# A nanobody against nitrogen regulation protein NR(I)

A lone tyrosine stands on a helix at one edge of this site on the bacterial nitrogen regulation protein NR(I). Beyond it lie short strands and another helix rich in leucine and alanine. Every structure here, like every shift in binding, comes from prediction and not from measurement.

Target sequence: MMKPLKILIVEDEAAIRRAMQRMLSRMGHEILLAANGEEAAQLLRSHTPDVILMDLRMPGMPGETLYHLIAGQYPKLKSRVIVMTGDPEAEEHYEWLELNQLPVLMKPFEFSQLEALLRALFAGQEEQEQQDNHQG

Starting nanobody: EVQLVESGGGLVQPGGSLRLSCVGSGRFSGWVEMGWYRQAPGQEPEFLARIVLNGVTDYADSVKGRFTISRDLAKSTVYLQMDYLKPEDTAVYYCNAEDPGRGLDAWGQGTQVTVSS

A model of the two together, with the target as the first chain:
Amino acid sequence: MMKPLKILIVEDEAAIRRAMQRMLSRMGHEILLAANGEEAAQLLRSHTPDVILMDLRMPGMPGETLYHLIAGQYPKLKSRVIVMTGDPEAEEHYEWLELNQLPVLMKPFEFSQLEALLRALFAGQEEQEQQDNHQG
Amino acid sequence: EVQLVESGGGLVQPGGSLRLSCVGSGRFSGWVEMGWYRQAPGQEPEFLARIVLNGVTDYADSVKGRFTISRDLAKSTVYLQMDYLKPEDTAVYYCNAEDPGRGLDAWGQGTQVTVSS
């Protein structure tokens, strides 16, 4: 059983962003939403998420640029980023993903795929069954 | 396409040690879970060890304390250190890698380990 997480979602499509928020909130997670990299950067100045789900292709700041900002300014989050993309093998992203060893969630995805990635990132960080409340 | 290649098998005396390697190749090498299994002739495959993305490990009771899984992400390689080998450890050893975010589940072709009695 996974402990509640604080998750920052960086996704420019409002329908996708809202759907992800609803699904992850039902699991007891706290959700922060950003429509672009600039909003994400601003939220990170005042919030400390456990994990970031970010789209590589966004208007304005590209996902690669946001990641380098994260890795440079918030080193504890460097290994807590899941990249969402429709084609992780596209030439412009492939070498970057290899270099940074980031887990990828291929769009379109099933919730079980996201859940598996979160479990792999937070393995061994479970709450005990006898606690009364798992969420805030 | 992603391929896994095991190496390091061979003939060893009881009580001896071997280190198996599994190297991943392909366009994307960032695997989420990697593990080791074995199969002796006429038997079902047996899970041995697994290492997940955040480094947490899990072992079958039959090998706990004798086998150690580790990895080198920069080399896309997972290792199985096998100590205090017994004739019962004789089998073909397979590595497995999973990437749930991409829906991938890859297996190597195996490497033979023989512990002489």
């Amino acid at each position: 059983m996974m402990k509640p997480l604080k998750i920052l979602i960086v996704e420019d499509e409002a329908a996708i962003r809202r759907a992800m928020q609803r699904m992850l909130s039902r699991m007891g997670h706290e959700i922060l939403l950003a429509a672009n990299g600039e909003e994400a950067a601003q939220l990170l100045r005042s919030h400390t998420p456990d994990v970031i789900l970010m789209d590589l292709r966004m208007p304005g700041m590209p996902g690669e640029t946001l990641y380098h900002l994260i890795a440079g300014q918030y080193p504890k989050l460097k290994s807590r980023v899941i990249v969402m993309t429709g084609d992780p093998e596209a030439e412009e992203h492939y070498e970057w993903l290899e270099l940074n060893q980031l887990p990828v969630l291929m769009k379109p995805f099933e919730f079980s795929q996201l859940e598996a990635l979160l479990r792999a990132l937070f393995a061994g960080q479970e709450e005990q069954e006898q606690q009364d409340n798992h969420q805030g | 396409e992603v391929q896994l290649v095991e190496s390091g098998g061979g003939l060893v005396q009881p009580g001896g040690s071997l280190r198996l390697s599994c190297v991943g190749s392909g366009r994307f090498s960032g695997w989420v879970e990697m593990g080791w299994y074995r199969q002796a002739p006429g038997q079902e495959p047996e899970f041995l060890a697994r290492i997940v993305l955040n480094g947490v490990t899990d072992y079958a009771d039959s090998v706990k304390g004798r086998f150690t899984i580790s990895r080198d992400l920069a080399k896309s390689t997972v290792y199985l250190q096998m100590d205090y080998l017994k004739p019962e450890d004789t089998a073909v050893y397979y590595c497995n890698a999973e990437d749930p975010g991409r829906g991938l589940d890859a297996w190597g072709q195996g490497t033979q380990v023989t512990v002489s009695s």

Numbering runs sequentially along each chain. Changes are always in the binder, and each variant is built on the running best.

## The hydrophobic helix face

The first variant is V32L/L53A. In CDR1, V32 rests on target L117, while L53 in CDR2 lies against target P103, A120 and L121. The binder with V32L/L53A is predicted to underperform the running best by a wide margin. No reliable pose emerges. Alanine probably leaves a hydrophobic gap, though the bulkier leucine at 32 may also contribute.

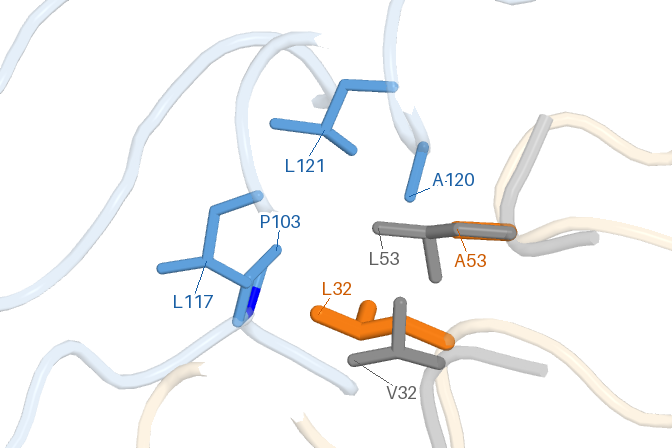
L53A and V32L near target P103, L117, A120 and L121, with old side chains gray, new ones orange and target residues blue. The close-ups each come from a single predicted structure, whose polar contacts are dashed; the text goes by what most predictions agree on, which may be fewer bonds.

In S29Y/V52R/N54Y, S29 starts against target E98 and V52 skims A120 and A123. N54 touches target L121 and hydrogen-bonds to the backbone of A120, L121 and A123. Introducing these changes is predicted to raise binding greatly, and the variant becomes the running best. Y29 stays on E98, R52 settles on A123, and Y54 trades the hydrogen bonds for contact with R80, L121 and F122. Binder G30 gains a backbone hydrogen bond to target Q101. Burying an aromatic ring plausibly helps, but no change is isolated.

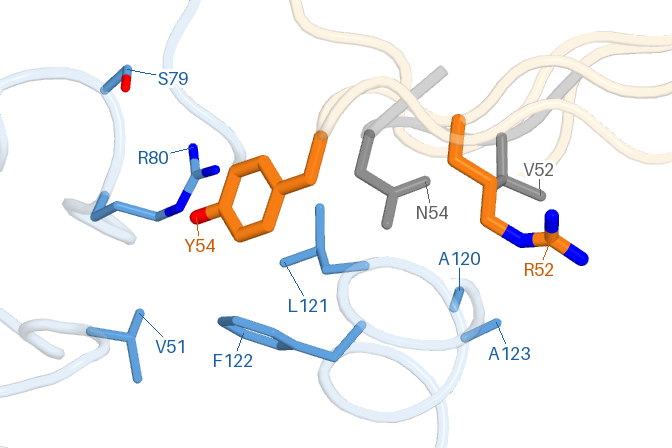
N54Y and V52R with target R80, A120, L121, F122 and A123.

## The strand and the loops around it

Next is G26M/D58R/G101L. G26 grazes target Y94, D58 sits near the like charge of target E127, and G101 in CDR3 bonds backbone to backbone with target M106. Against the target, this makes for a much worse predicted binder. Its placement is uncertain, despite the removal of a charge repulsion. Close backbone pairing may leave no room for leucine.

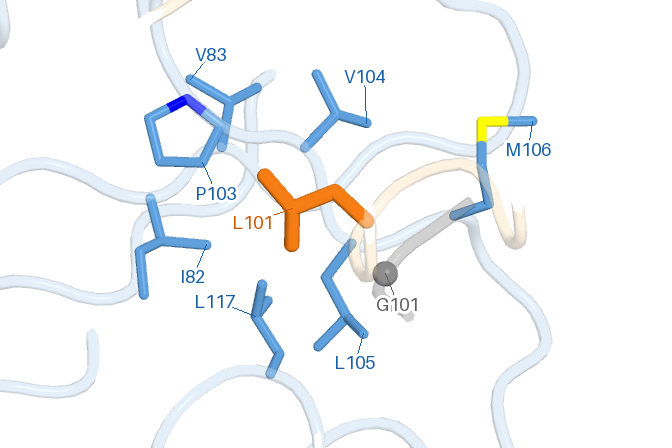
G101L, overlaid on the earlier pose, near target V104, L105 and M106.

F28I/P100I alters F28, which brushes target Y94, and P100, which touches A116 and L117 and hydrogen-bonds through its backbone to Q113. Predicted affinity decreases relative to the running best. I100 keeps proline's contacts and binder R102 gains a salt bridge to target E89, while I28 has no lasting contact. The contacts explain little; F28 may support the shape of CDR1.

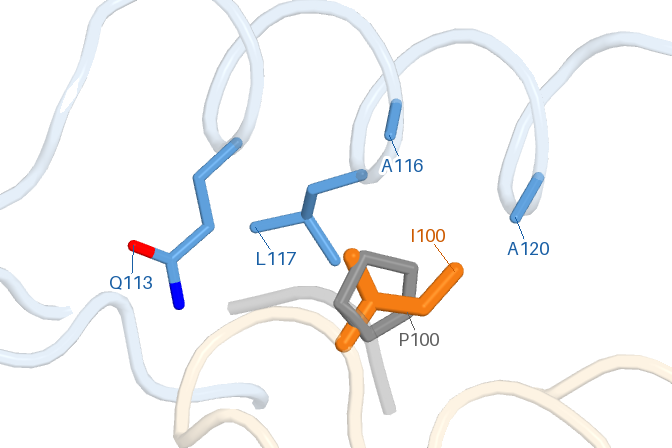
P100I beside target Q113, A116, L117 and A120.

F28I/Y54F/P100A changes the same positions along with Y54, whose ring meets target R80, L121 and F122. This binder is expected to fall far short of the running best. F54 keeps those partners and adds S79, I28 only grazes Q101, and A100 loses L117. The bond from binder G30 to target Q101 disappears, as does V32's contact with A120. Small losses across the loops may add up.

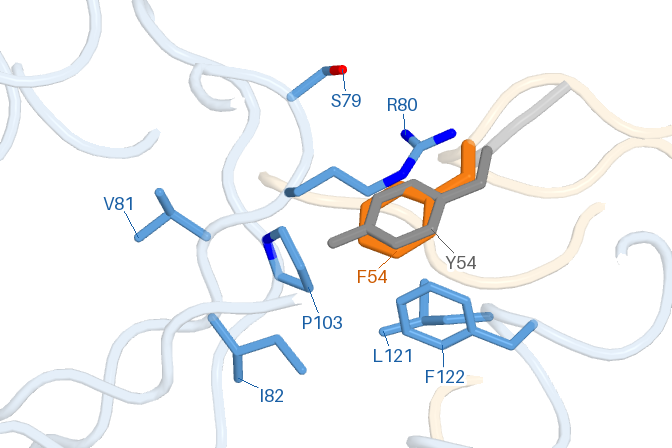
Y54F among target S79, R80, L121 and F122.

## CDR1 and the aromatic contacts

In R27N/Y29F/Y54K, R27 initially lies on target E89 and Y94, Y29 on E98, and Y54 on R80, L121 and F122. Introducing the set is predicted to lower binding sharply. The complex has no dependable arrangement. Lysine would put a positive charge beside target R80, and asparagine lacks arginine's reach, so either could be costly.

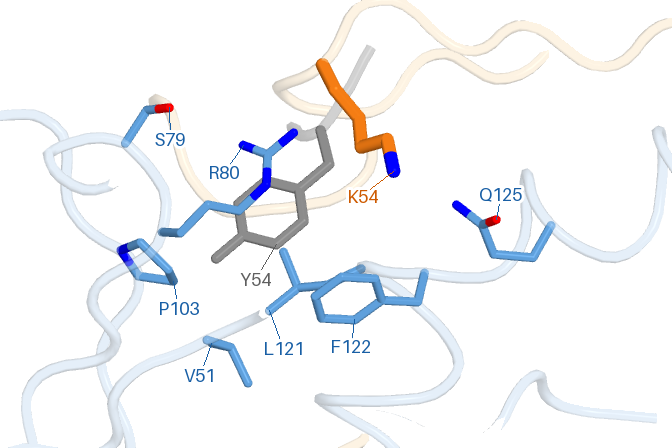
Y54K, superimposed on the earlier pose, near target R80, L121 and F122.

Y29G/R52V/G101A replaces the binder residues that meet target E98, A123 and the M106 backbone, respectively. Against the target, the result is a far worse binder in the prediction. It finds no clear pose. Shrinking 29 and 52 removes contact surface, while a methyl group at 101 may crowd the strand.

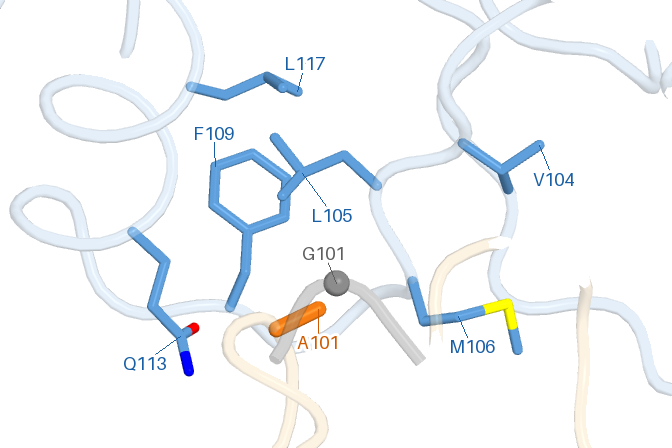
G101A beside target V104, L105, M106 and L117.

Y29S/G101A returns the residue on target E98 to serine and again alters the glycine paired with M106. Computed affinity decreases steeply against the running best. The pose is again unresolved. The starting design docks with S29, which makes G101A the stronger suspect, although losing the ring may matter too.

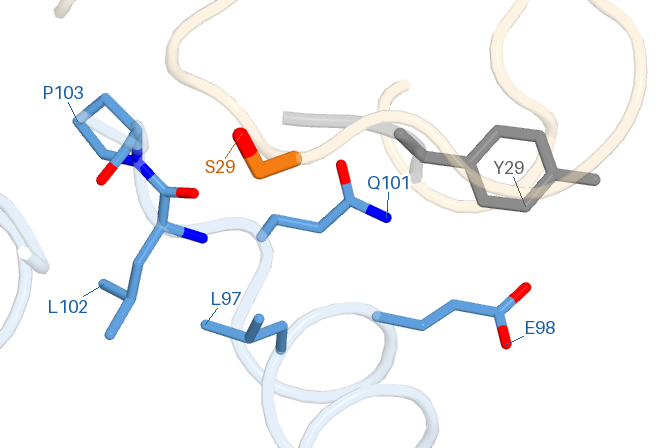
Y29S, laid over the earlier pose, near target L97, E98 and Q101.

## The end of the helix and CDR2

V32T/V56A changes V32, now against target L117, A120 and L121, and V56, which touches target G124. The binder with this pair is predicted to underperform the running best badly. No trustworthy pose results. Both changes reduce hydrophobic surface, which this version of the interface may be unable to spare.

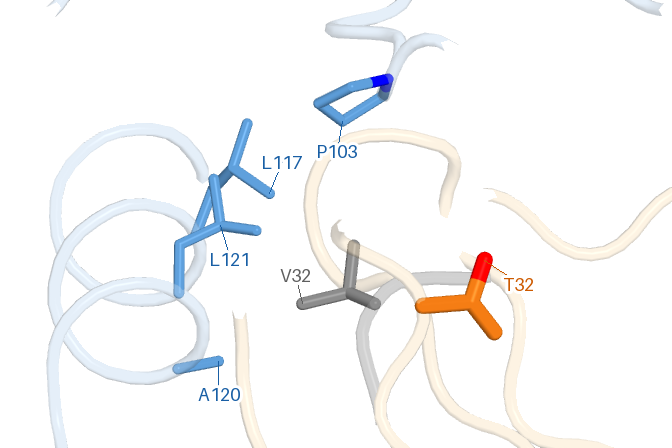
V32T, placed on the earlier pose, facing target L117, A120 and L121.

In R52M/Y54F/D99E, the outgoing residues are R52 on target A123, Y54 on R80, L121 and F122, and D99, which just reaches V104. Introducing these changes is expected to lower binding substantially. The binder cannot be placed with confidence. CDR2 loses both a charge and a hydroxyl, but their roles cannot be separated from the longer acid at 99.

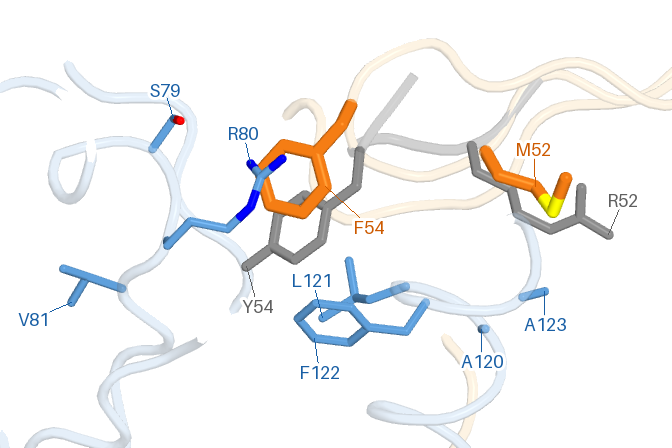
Y54F and R52M, overlaid on the earlier pose, near target R80, L121, F122 and A123.

R52W/Y54I/D99V puts hydrophobic residues at those same contacts with target A123, the R80 and F122 patch, and V104. Against the target, this makes for a much poorer predicted binder. Docking remains uncertain. Hydrophobicity alone seems insufficient, perhaps because branched isoleucine cannot reproduce a flat ring.

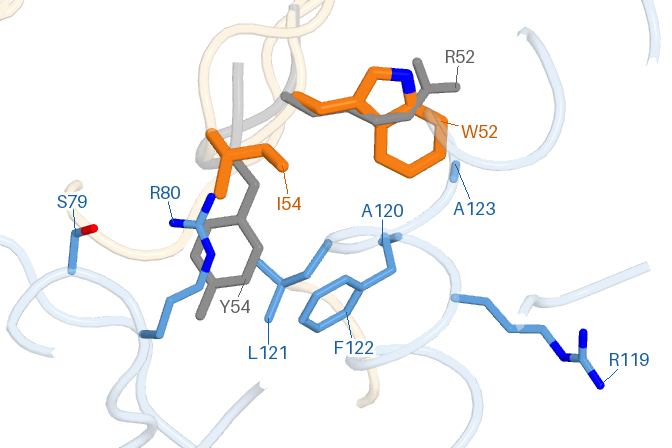
Y54I and R52W, superimposed on the earlier pose, near target R80, L121, F122 and A123.

## The edges of the site

R27K/F28V/E33R alters R27 on target E89 and Y94, F28 at the fringe of Y94, and E33 on A120. Modelled affinity falls far below that of the running best. K27 keeps its partners, R33 adds a salt bridge to target E127, and V28 makes no steady contact. Binder R52 shifts to a hydrogen bond with the A123 backbone, while G30 loses its bond to target Q101. The new charge pair apparently cannot offset a disturbed CDR1.

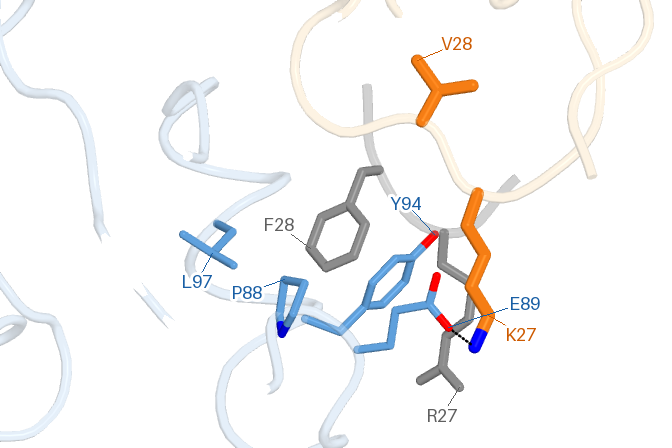
R27K and F28V near target P88, E89, Y94 and L97.

Y29T/Y54L/G101F removes the rings on target E98 and on R80, L121 and F122, and replaces the glycine bonded to M106. This binder is predicted to trail the running best by a long way. No convincing pose appears. A ring at 101 probably obstructs backbone pairing, and the smaller residues at 29 and 54 may compound the loss.

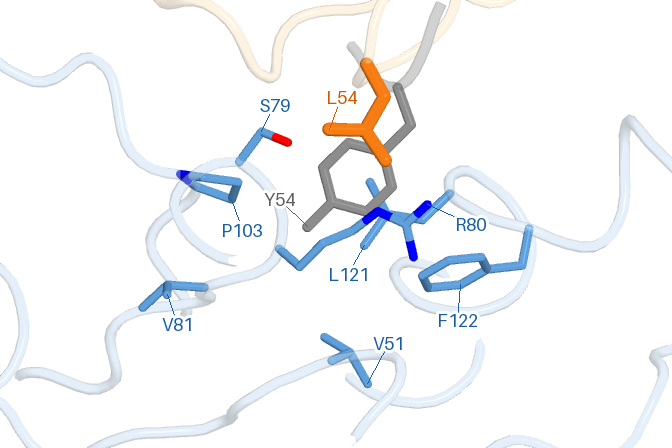
Y54L among target R80, P103, L121 and F122.

## CDR3 and the helix around Q113

V32T/P100I combines changes at V32, on target L117, A120 and L121, and P100, on A116 and L117 with a backbone bond to Q113. Introducing the pair is predicted to raise binding, and it becomes the running best. T32 keeps A120 and L121 but leaves L117, while I100 retains all of proline's partners. Binder V56 moves from target G124 to A123, and E33 leaves A120. Isoleucine may cover L117 well enough to allow threonine nearby. Both changes appeared earlier in losing variants, so context evidently matters.

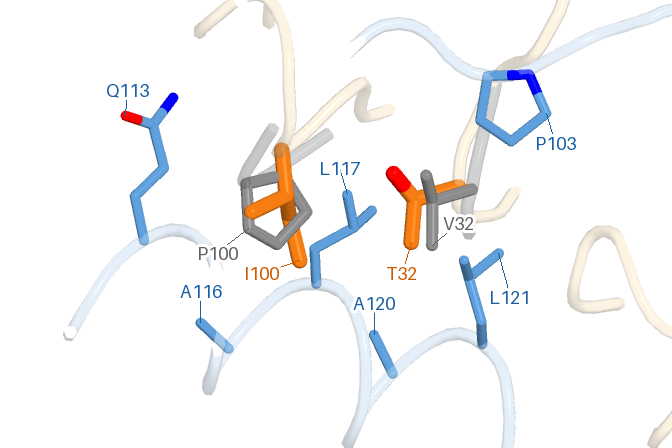
P100I and V32T against target Q113, A116, L117, A120 and L121.

In F28I/G103R, F28 starts in light contact with target E98 and Q101, and G103 with Q113. Against the target, the pair makes for a far worse predicted binder. R103 lies along Q113 and hydrogen-bonds to it, and binder Y54 bonds to the target S79 backbone. However, I28 holds no steady contact, and binder G30, T32 and R52 lose target Q101, A120 and A123, respectively. Every variant lacking F28 has lost ground, which suggests a structural role.

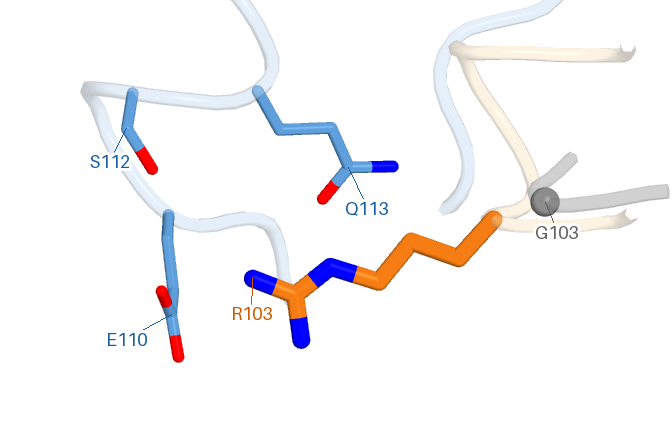
G103R near target E110, S112 and Q113.

## CDR2 and CDR3 together

R52F/Y54S/D99V revisits R52 on target A123, Y54 on R80, L121 and F122, and D99 near V104. With the running best as reference, predicted affinity decreases. F52 keeps A123, but S54 only skims the helix end and V99 has no stable partner. Binder T32 and L53 both lose target L121, and G30 loses Q101. New backbone bonds from binder R27 and F28 to target E98, and from F28 to Q101, seem not to repay the uncovered hydrophobic surface.

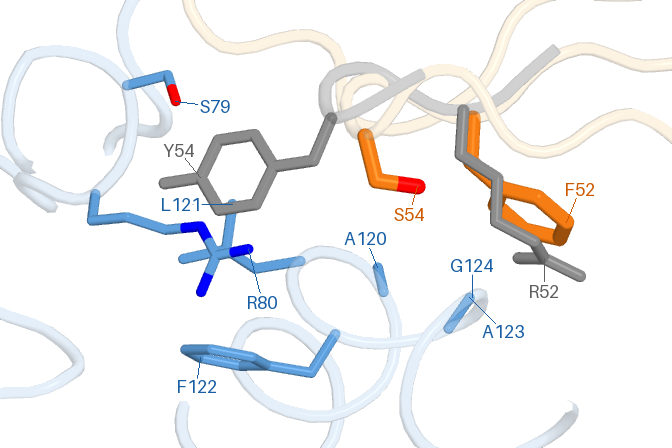
Y54S and R52F near target R80, L121, F122 and A123.

V56A/G103R/D105N changes V56 on target A123, G103 at the edge of Q113, and D105, which has no steady partner. The binder with these changes is predicted to outbind the running best and replaces it. R103 again lies along Q113 and hydrogen-bonds to it, this time with F28 in place. A56 only brushes A123, and N105 stays clear of the target. The arginine contact is a plausible source of the gain, though it is not isolated.

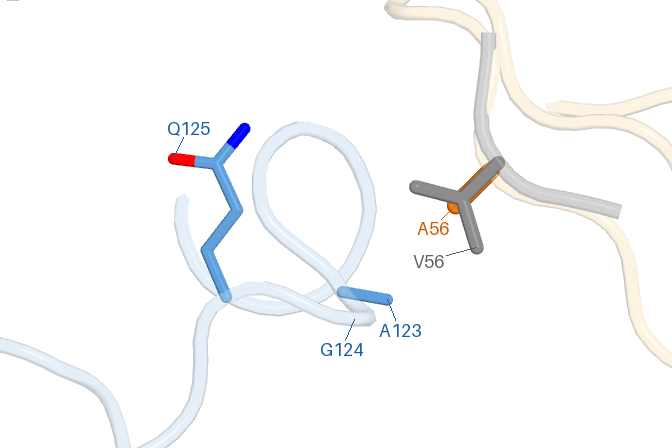
V56A beside target A123, G124 and Q125.

## What the target wants

The best design overall carries S29Y/V32T/V52R/N54Y/V56A/P100I/G103R/D105N. It is predicted to bind far better than the start, with a confidently modelled interface.

Final nanobody: EVQLVESGGGLVQPGGSLRLSCVGSGRFYGWTEMGWYRQAPGQEPEFLARIRLYGATDYADSVKGRFTISRDLAKSTVYLQMDYLKPEDTAVYYCNAEDIGRRLNAWGQGTQVTVSS

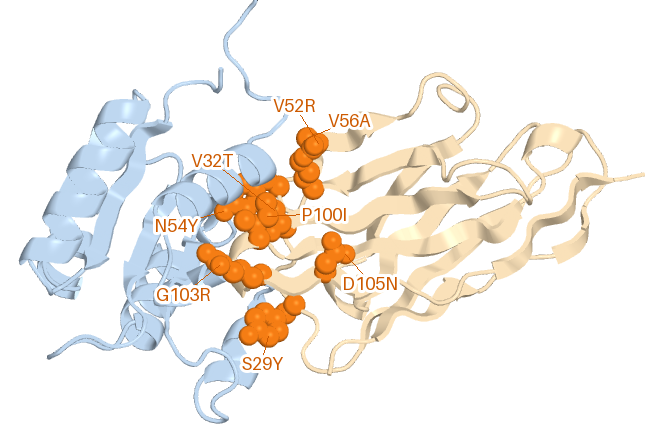
The final complex, with the target pale blue, the binder pale orange and side chains that differ from the start as orange spheres.

The predictions favor hydrophobic cover for the target's helix face and its neighbors: binder L53 on P103 and L121, I100 on A116 and L117, and a tyrosine at 54 against R80, L121 and F122. Compact T32 suits A120 and L121 when paired with I100.

Around this core, they favor long or aromatic side chains. Binder R27 reaches target E89 and Y94, Y29 spreads over Y94, L97 and E98, R52 bonds to the A120 backbone, and R103 bonds to Q113. Binder glycines 30 and 101 supply backbone hydrogen bonds to target Q101 and M106.

The predictions disfavor adding a side chain at binder position 101, replacing Y54, or shrinking F28 despite its slight contact. These lessons come from combined changes, and an added salt bridge or hydrogen bond does not by itself ensure better predicted binding.